Client: The site's most distinctive residue is a loop aspartate, cradled by the backbone of my nanobody's CDR2. The target is a bacterial DUF4442 domain-containing protein: MGADVAGGYMAMHKANQRGKSVSLAFKSVRGEFHKRPEAAVHFHCVEGEKIDRMLDETARTGERVNQEVHIIATCPTLHGDEPMAEFWLTLSLKIVK

The starting nanobody is: QVQLVETGGGLVQAGGSLRLSCAASGSISRIIPIGWFRQAPGKEREFVATIFWSSGSTYYADSVKGRFTISRDNGKNMVYLQMHSLKPEDTAIYYCAALARDPDEPYYYYSYWGQGTQVTVSS

Modelled complex:
Amino acid sequence: MGADVAGGYMAMHKANQRGKSVSLAFKSVRGEFHKRPEAAVHFHCVEGEKIDRMLDETARTGERVNQEVHIIATCPTLHGDEPMAEFWLTLSLKIVK
Amino acid sequence: QVQLVETGGGLVQAGGSLRLSCAASGSISRIIPIGWFRQAPGKEREFVATIFWSSGSTYYADSVKGRFTISRDNGKNMVYLQMHSLKPEDTAIYYCAALARDPDEPYYYYSYWGQGTQVTVSS
Repeated sequence: MGADVAGGYMAMHKANQRGKSVSLAFKSVRGEFHKRPEAAVHFHCVEGEKIDRMLDETARTGERVNQEVHIIATCPTLHGDEPMAEFWLTLSLKIVK
Repeated sequence: QVQLVETGGGLVQAGGSLRLSCAASGSISRIIPIGWFRQAPGKEREFVATIFWSSGSTYYADSVKGRFTISRDNGKNMVYLQMHSLKPEDTAIYYCAALARDPDEPYYYYSYWGQGTQVTVSS
């Protein structure tokens, strides 16, 4: 529950590291669930710095940026790096203030 | 610490093939995904493909799906990018990158990068 917002959480955290706030919307989401994680879940953006580039672009242009991001959830204490779930989120971000 | 060294870049004609290799050394037991990124002149670095070190799960950028294959040899600590049907648009410096578990980070990022290997696809 709530795992589909992991990309938004990453974007908010990355914006806070830059001393900025972000206007966030989810335009679409799909997910594939492989296994139920029964311990702490870790999220990875497999495209690496894509969210950082989105934030840099909106900060530079002042315009809203929309991109699909691919996020993998793992349960490292029980399952190592095996994917528990995958999400394809279309994030909509705009740096404010 | 993880060190990554790319080899296998070069000049190839459009439609050709090339295999890149990435040798990993150091604290490799902490690697979660390892993969390939590329940067063309005047463009931002973009994702190409990644493989999860232990599970072998693979992920690709849409622009390379069906043409590129990432694979690993955990016995030799190697990751490969097999590239087929190369296009001039694939011309870039290709970087191997690894995300390793770091107990001091609140979440995981690709923290280790190689120096890159040039791939040039002529038309």

Consultant: Every structure and binding verdict here is computed, not measured. Numbering runs sequentially along each chain, without an antibody scheme. Changes are always in the binder, and the residues they touch are the target's. That aspartate is D81, and the start is our first reference.

Client: In CDR3, Y109 lies against K14, while Y110 touches G48 and hydrogen-bonds to V46's backbone. Explain what Y109K+Y110W does to binding.

Consultant: It impairs predicted binding, and no reliable pose emerges. Lysine may be repelled by K14, or tryptophan may be too bulky.

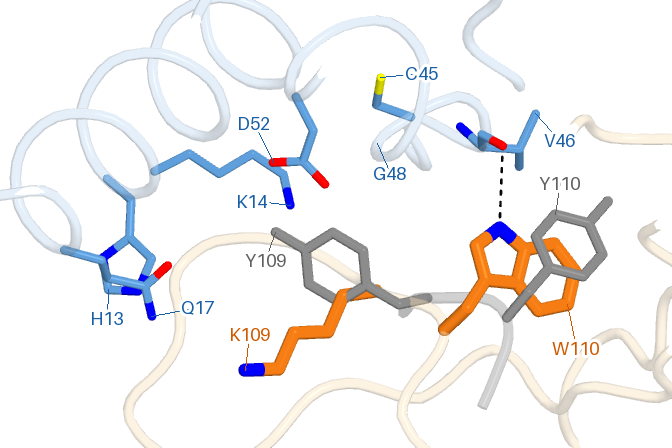
Y109K+Y110W near target K14, V46 and G48, with old side chains gray, new ones orange and target residues blue. Dashes in these pictures mark polar contacts in a single prediction; some don't hold up in repeat predictions, and the text doesn't count them.

Client: CDR2's Y59 covers V46, H70, I72 and E86; CDR3's Y108 touches H44 and hydrogen-bonds to H42. Say we engineer Y59Q+Y108F. Gain, loss or no real change?

Consultant: A predicted loss, with uncertain placement. Glutamine offers less packing surface, and phenylalanine lacks a hydrogen-bonding hydroxyl; either could matter.

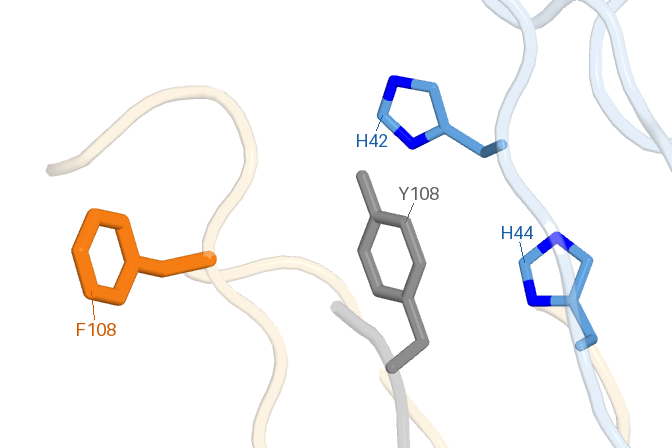
Y108F beside target H42 and H44.

Client: CDR2's S57 rests on P83, and Y109 on K14. What happens with S57L+Y109K?

Consultant: Binding likely falls sharply, leaving no convincing pose. Lysine beside K14 is again suspect, though leucine may also crowd P83.

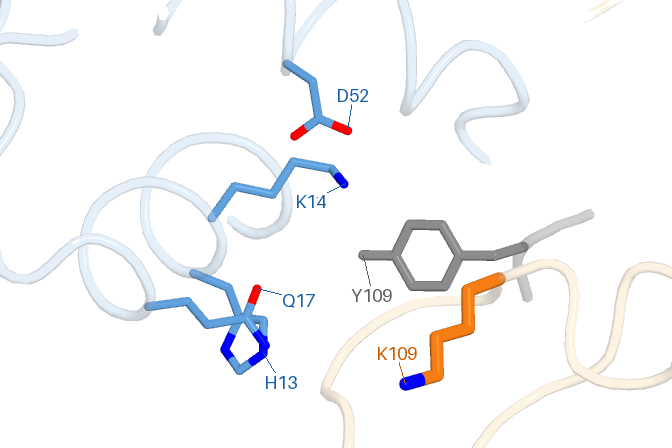
Y109K near target H13 and K14.

Client: CDR2's S54 bonds to D81 through its backbone, S57 touches P83, and Y108 meets H42 and H44. Is S54K+S57V+Y108H a stronger binder?

Consultant: Yes, far stronger in prediction, and it becomes the reference. K54 keeps the backbone bond and adds packing on D81, plausibly helped by opposite charge. V57 sits on P83. H108 retains the H42 hydrogen bond and pairs backbones with F43. Elsewhere, Y59 gains a hydrogen bond to E86, while Y110 loses its bond to V46. No single change can claim the credit.

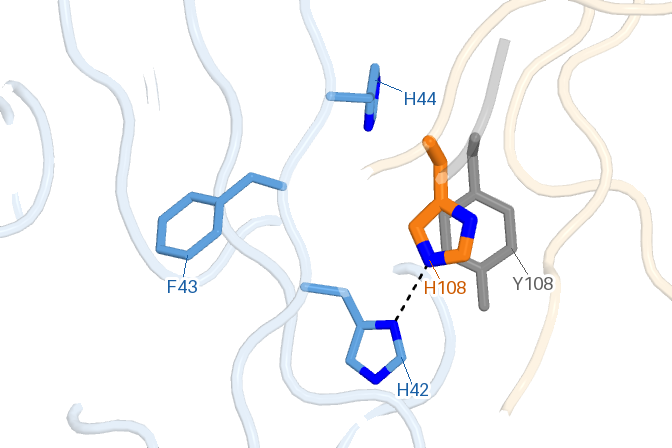
Y108H with target H42, F43 and H44.

Client: In CDR1, I32 grazes H44 and D81, and P33 touches H44. In CDR3, L99 meets H44 and R101 meets P76. What does I32L+P33S+L99F+R101L do?

Consultant: It severely impairs predicted binding, with no dependable pose. Losing proline's rigidity or enlarging L99 might disturb the fit around H44.

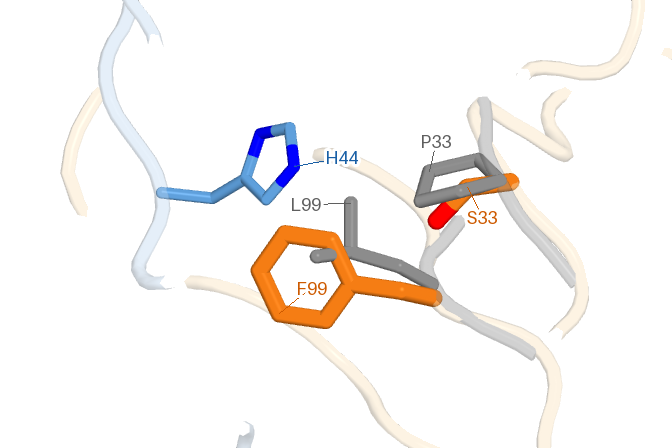
P33S and L99F around target H44.

Client: I32 makes only glancing contact, CDR2's S55 hydrogen-bonds to D81, and Y109 now spans helix residues M10, H13 and K14. Gain or loss for I32R+S55D+Y109I?

Consultant: A large predicted loss, and the pose is unresolved. Aspartate would face D81's like charge, and isoleucine probably covers less helix.

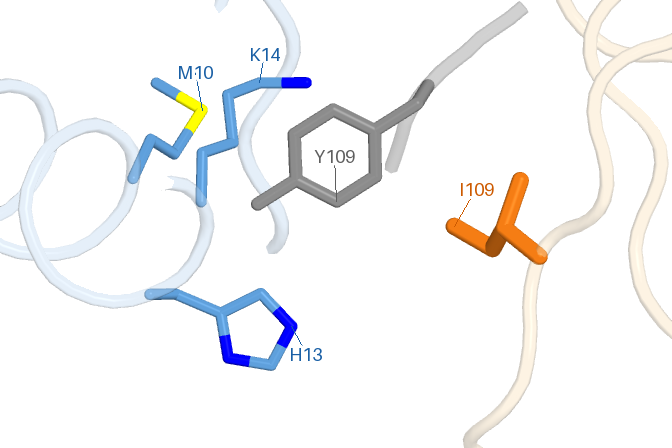
Y109I against target M10, H13 and K14.

Client: P33 touches H44, Y109 the helix, and CDR2's F52 contacts H44, I72, D81 and P83. What becomes of binding with P33L+F52Y+Y109F?

Consultant: It likely drops steeply, with no trustworthy pose. Both aromatic swaps merely add or remove a hydroxyl, so either that matters or the proline does.

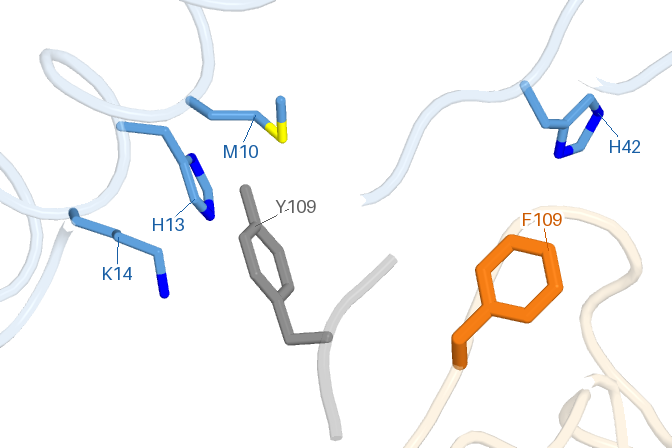
Y109F near target M10, H13 and K14.

Client: CDR2's T50 brushes V46, F52 sits by D81, Y110 touches G48, and CDR3's Y107 covers A6, Y9, M10 and F43. Is T50P+F52V+Y107P+Y110H stronger?

Consultant: No, it is predicted to be much weaker and cannot be placed reliably. The prolines may distort the backbone, and much aromatic surface disappears.

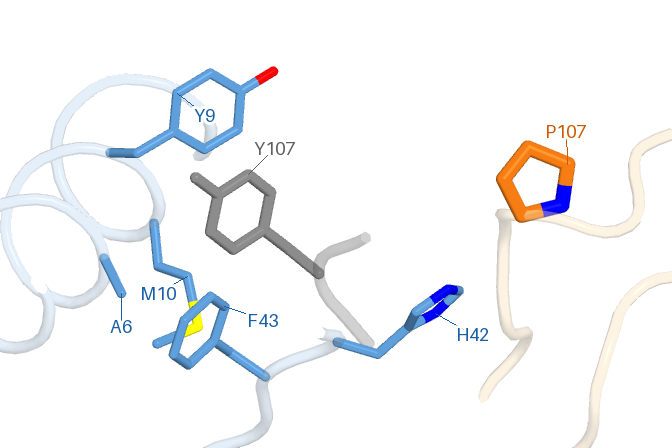
Y107P near target A6, Y9, M10 and F43.

Client: CDR2's W53 bonds to D81 and CDR3's P106 to F43, both through backbone. Explain the effect of W53R+P106I.

Consultant: It enhances predicted binding, so both changes carry forward. The backbone bonds persist, and I106 adds packing on H42. The binder's new arginine may suit the acidic loop, although no salt bridge appears.

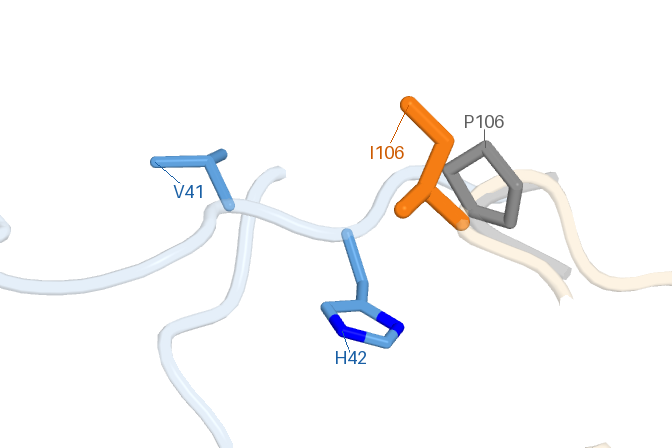
P106I beside target V41 and H42.

Client: I32 now touches D81, F52 reaches from H44 to P83, R101 meets P76, and Y107 covers the helix and F43. Say we engineer I32Y+F52L+R101V+Y107I: gain or loss?

Consultant: A predicted gain, giving a new reference. Y32 spreads over P76, G80 and D81. L52 keeps D81 and P83, V101 keeps P76, and I107 keeps A6, Y9 and M10. Tyrosine's wider reach may outweigh the contacts that L52 and I107 give up.

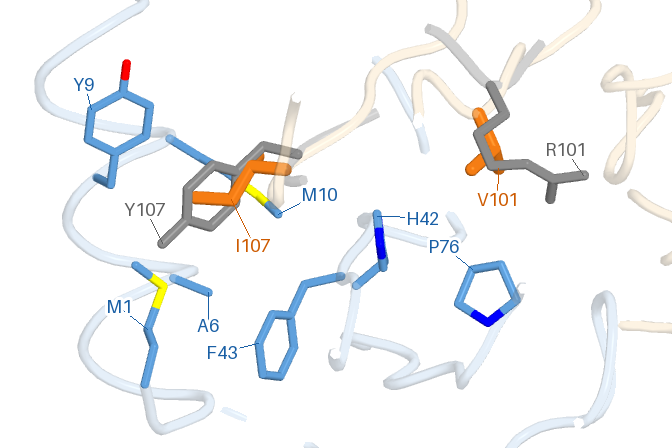
R101V and Y107I with target P76, A6, Y9 and M10.

Client: V57 rests on P83, and Y109 on the helix. What happens with V57A+Y109E?

Consultant: Binding likely plunges, with no settled pose. Glutamate could in principle pair with K14, but lost packing at either position may count for more.

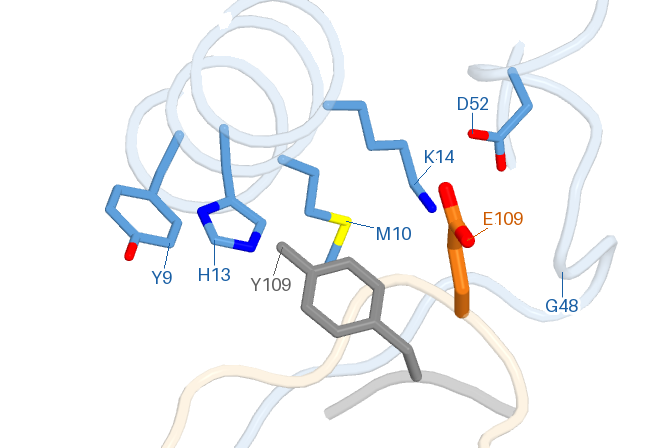
Y109E near target M10, H13 and K14.

Client: L52 touches D81 and P83, and Y110 touches G48. Is L52F+Y110I stronger?

Consultant: No, far weaker by prediction, without a credible pose. Earlier references accommodate F52, so suspicion leans toward isoleucine, which cannot lie flat on glycine as a ring can.

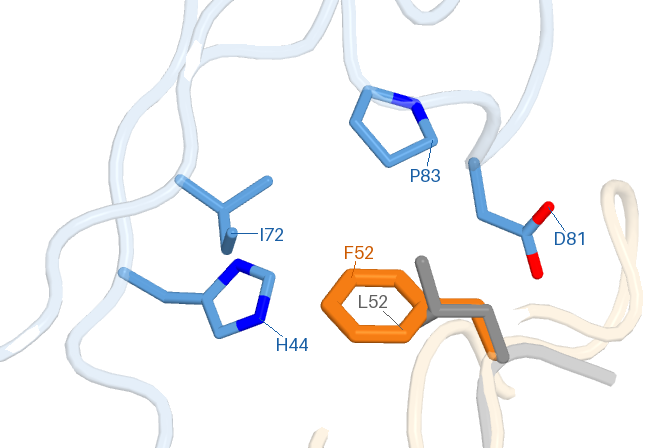
L52F among target H44, I72, D81 and P83.

Client: With L52 on D81 and P83, Y109 on the helix and Y110 on G48, what does L52I+Y109I+Y110F do?

Consultant: It greatly impairs expected binding and leaves the pose in doubt. Both tyrosine hydroxyls vanish and branching shifts at position 52, so the cause is unclear.

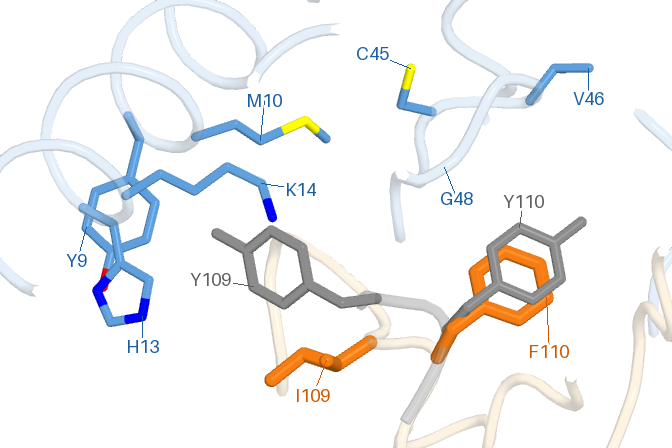
Y109I and Y110F near target M10, H13, K14 and G48.

Client: Y32 covers P76, G80 and D81, L52 touches D81 and P83, and CDR3's E105 makes a backbone hydrogen bond with H42. Gain or loss for Y32V+L52F+E105D?

Consultant: A predicted loss, though the pose holds. F52 regains H44 and I72, and D105 keeps the bond, but V32 reaches only D81. That suggests tyrosine's coverage of the loop matters.

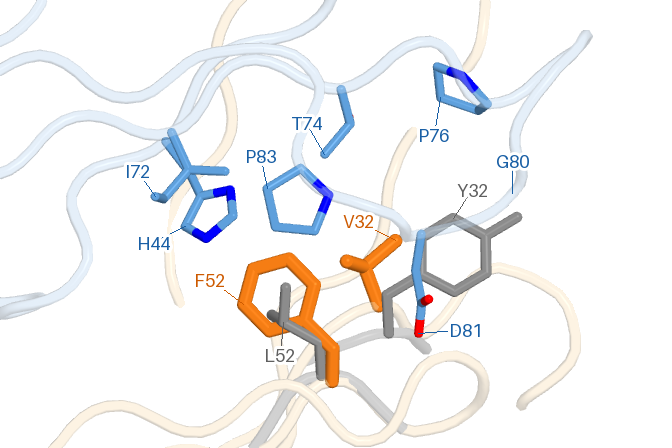
Y32V and L52F with target H44, I72, P76, G80, D81 and P83.

Client: S55 hydrogen-bonds to D81 and touches E82, while V57 meets P83. How does binding respond to S55N+V57A?

Consultant: It likely falls a long way, with no firm pose. Asparagine may not reproduce serine's compact bond, and alanine offers P83 little surface.

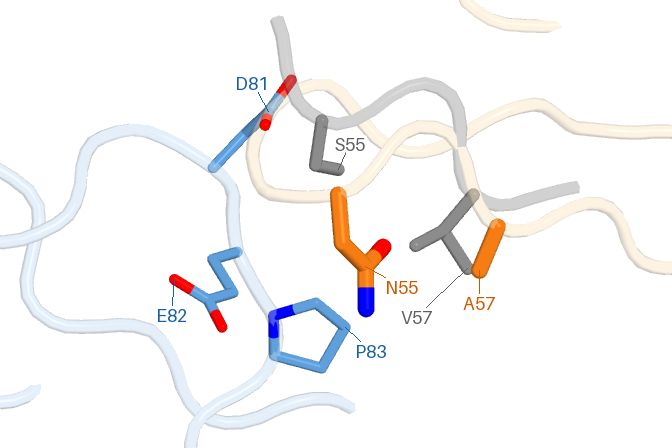
S55N+V57A beside target D81, E82 and P83.

Client: CDR3's D102 skims H42, and Y109 lines the helix. Is D102S+Y109W stronger?

Consultant: No, the prediction is much weaker and the placement unreliable. Tryptophan may be oversized, or D102 may help shape CDR3.

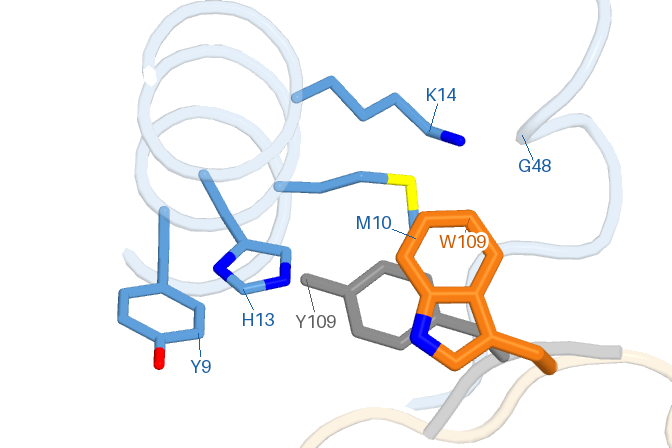
Y109W against target M10, H13 and K14.

Client: Y32 covers the D81 loop, H108 bonds to H42 and F43, and Y109 lies on the helix. Explain what Y32K+H108I+Y109I does.

Consultant: It badly impairs predicted binding, and no clear pose remains. Every ring at these positions goes, and isoleucine's side chain cannot hydrogen-bond to H42; any of that could contribute.

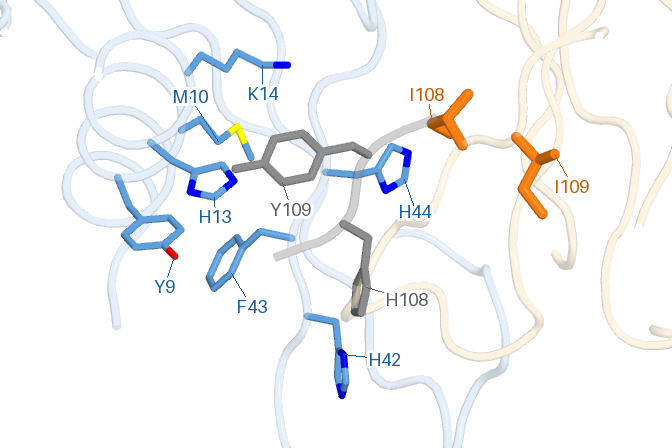
H108I and Y109I near target H42, F43, M10, H13 and K14.

Client: Which design is best overall?

Consultant: The mutant carrying I32Y+F52L+W53R+S54K+S57V+R101V+P106I+Y107I+Y108H, predicted to bind far better than the start, with a confidently modelled interface: QVQLVETGGGLVQAGGSLRLSCAASGSISRIYPIGWFRQAPGKEREFVATILRKSGVTYYADSVKGRFTISRDNGKNMVYLQMHSLKPEDTAIYYCAALAVDPDEIIHYYSYWGQGTQVTVSS

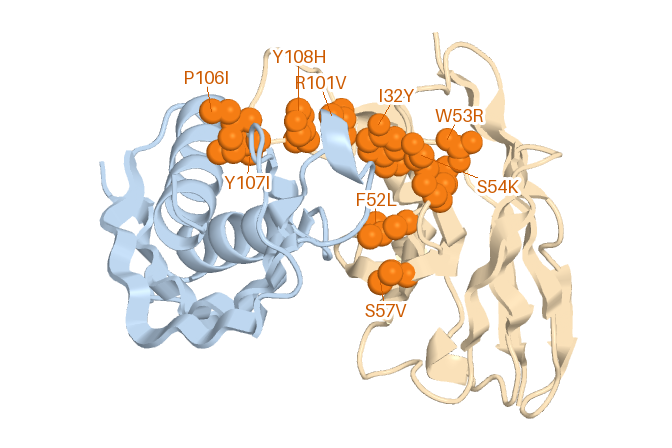
The final complex, target pale blue and binder pale orange, with changed side chains as orange spheres.

Client: So what does this target want?

Consultant: Around the target's D81 loop, the predictions favor backbone hydrogen bonds from binder positions 53 to 55, with basic residues at 53 and 54 and serine at 55. Tyrosine at 32 and modest hydrophobic residues at 52, 57 and 101 supply packing.

Along the target's H42 and F43 strand, they favor backbone pairing from binder 106 and 108, with a hydrogen-bonding ring at 108. Binder I107 and Y109 cover the helix, Y110 lies on G48, and Y59 bridges V46 to E86. The untested framework contributes too, including a salt bridge from binder R45 to target E49.

They disfavor replacing binder Y109, Y110 or S55, shrinking Y32 or V57, and putting a purely nonpolar residue at 108. Every mutant combines changes, however, so each preference remains an inference.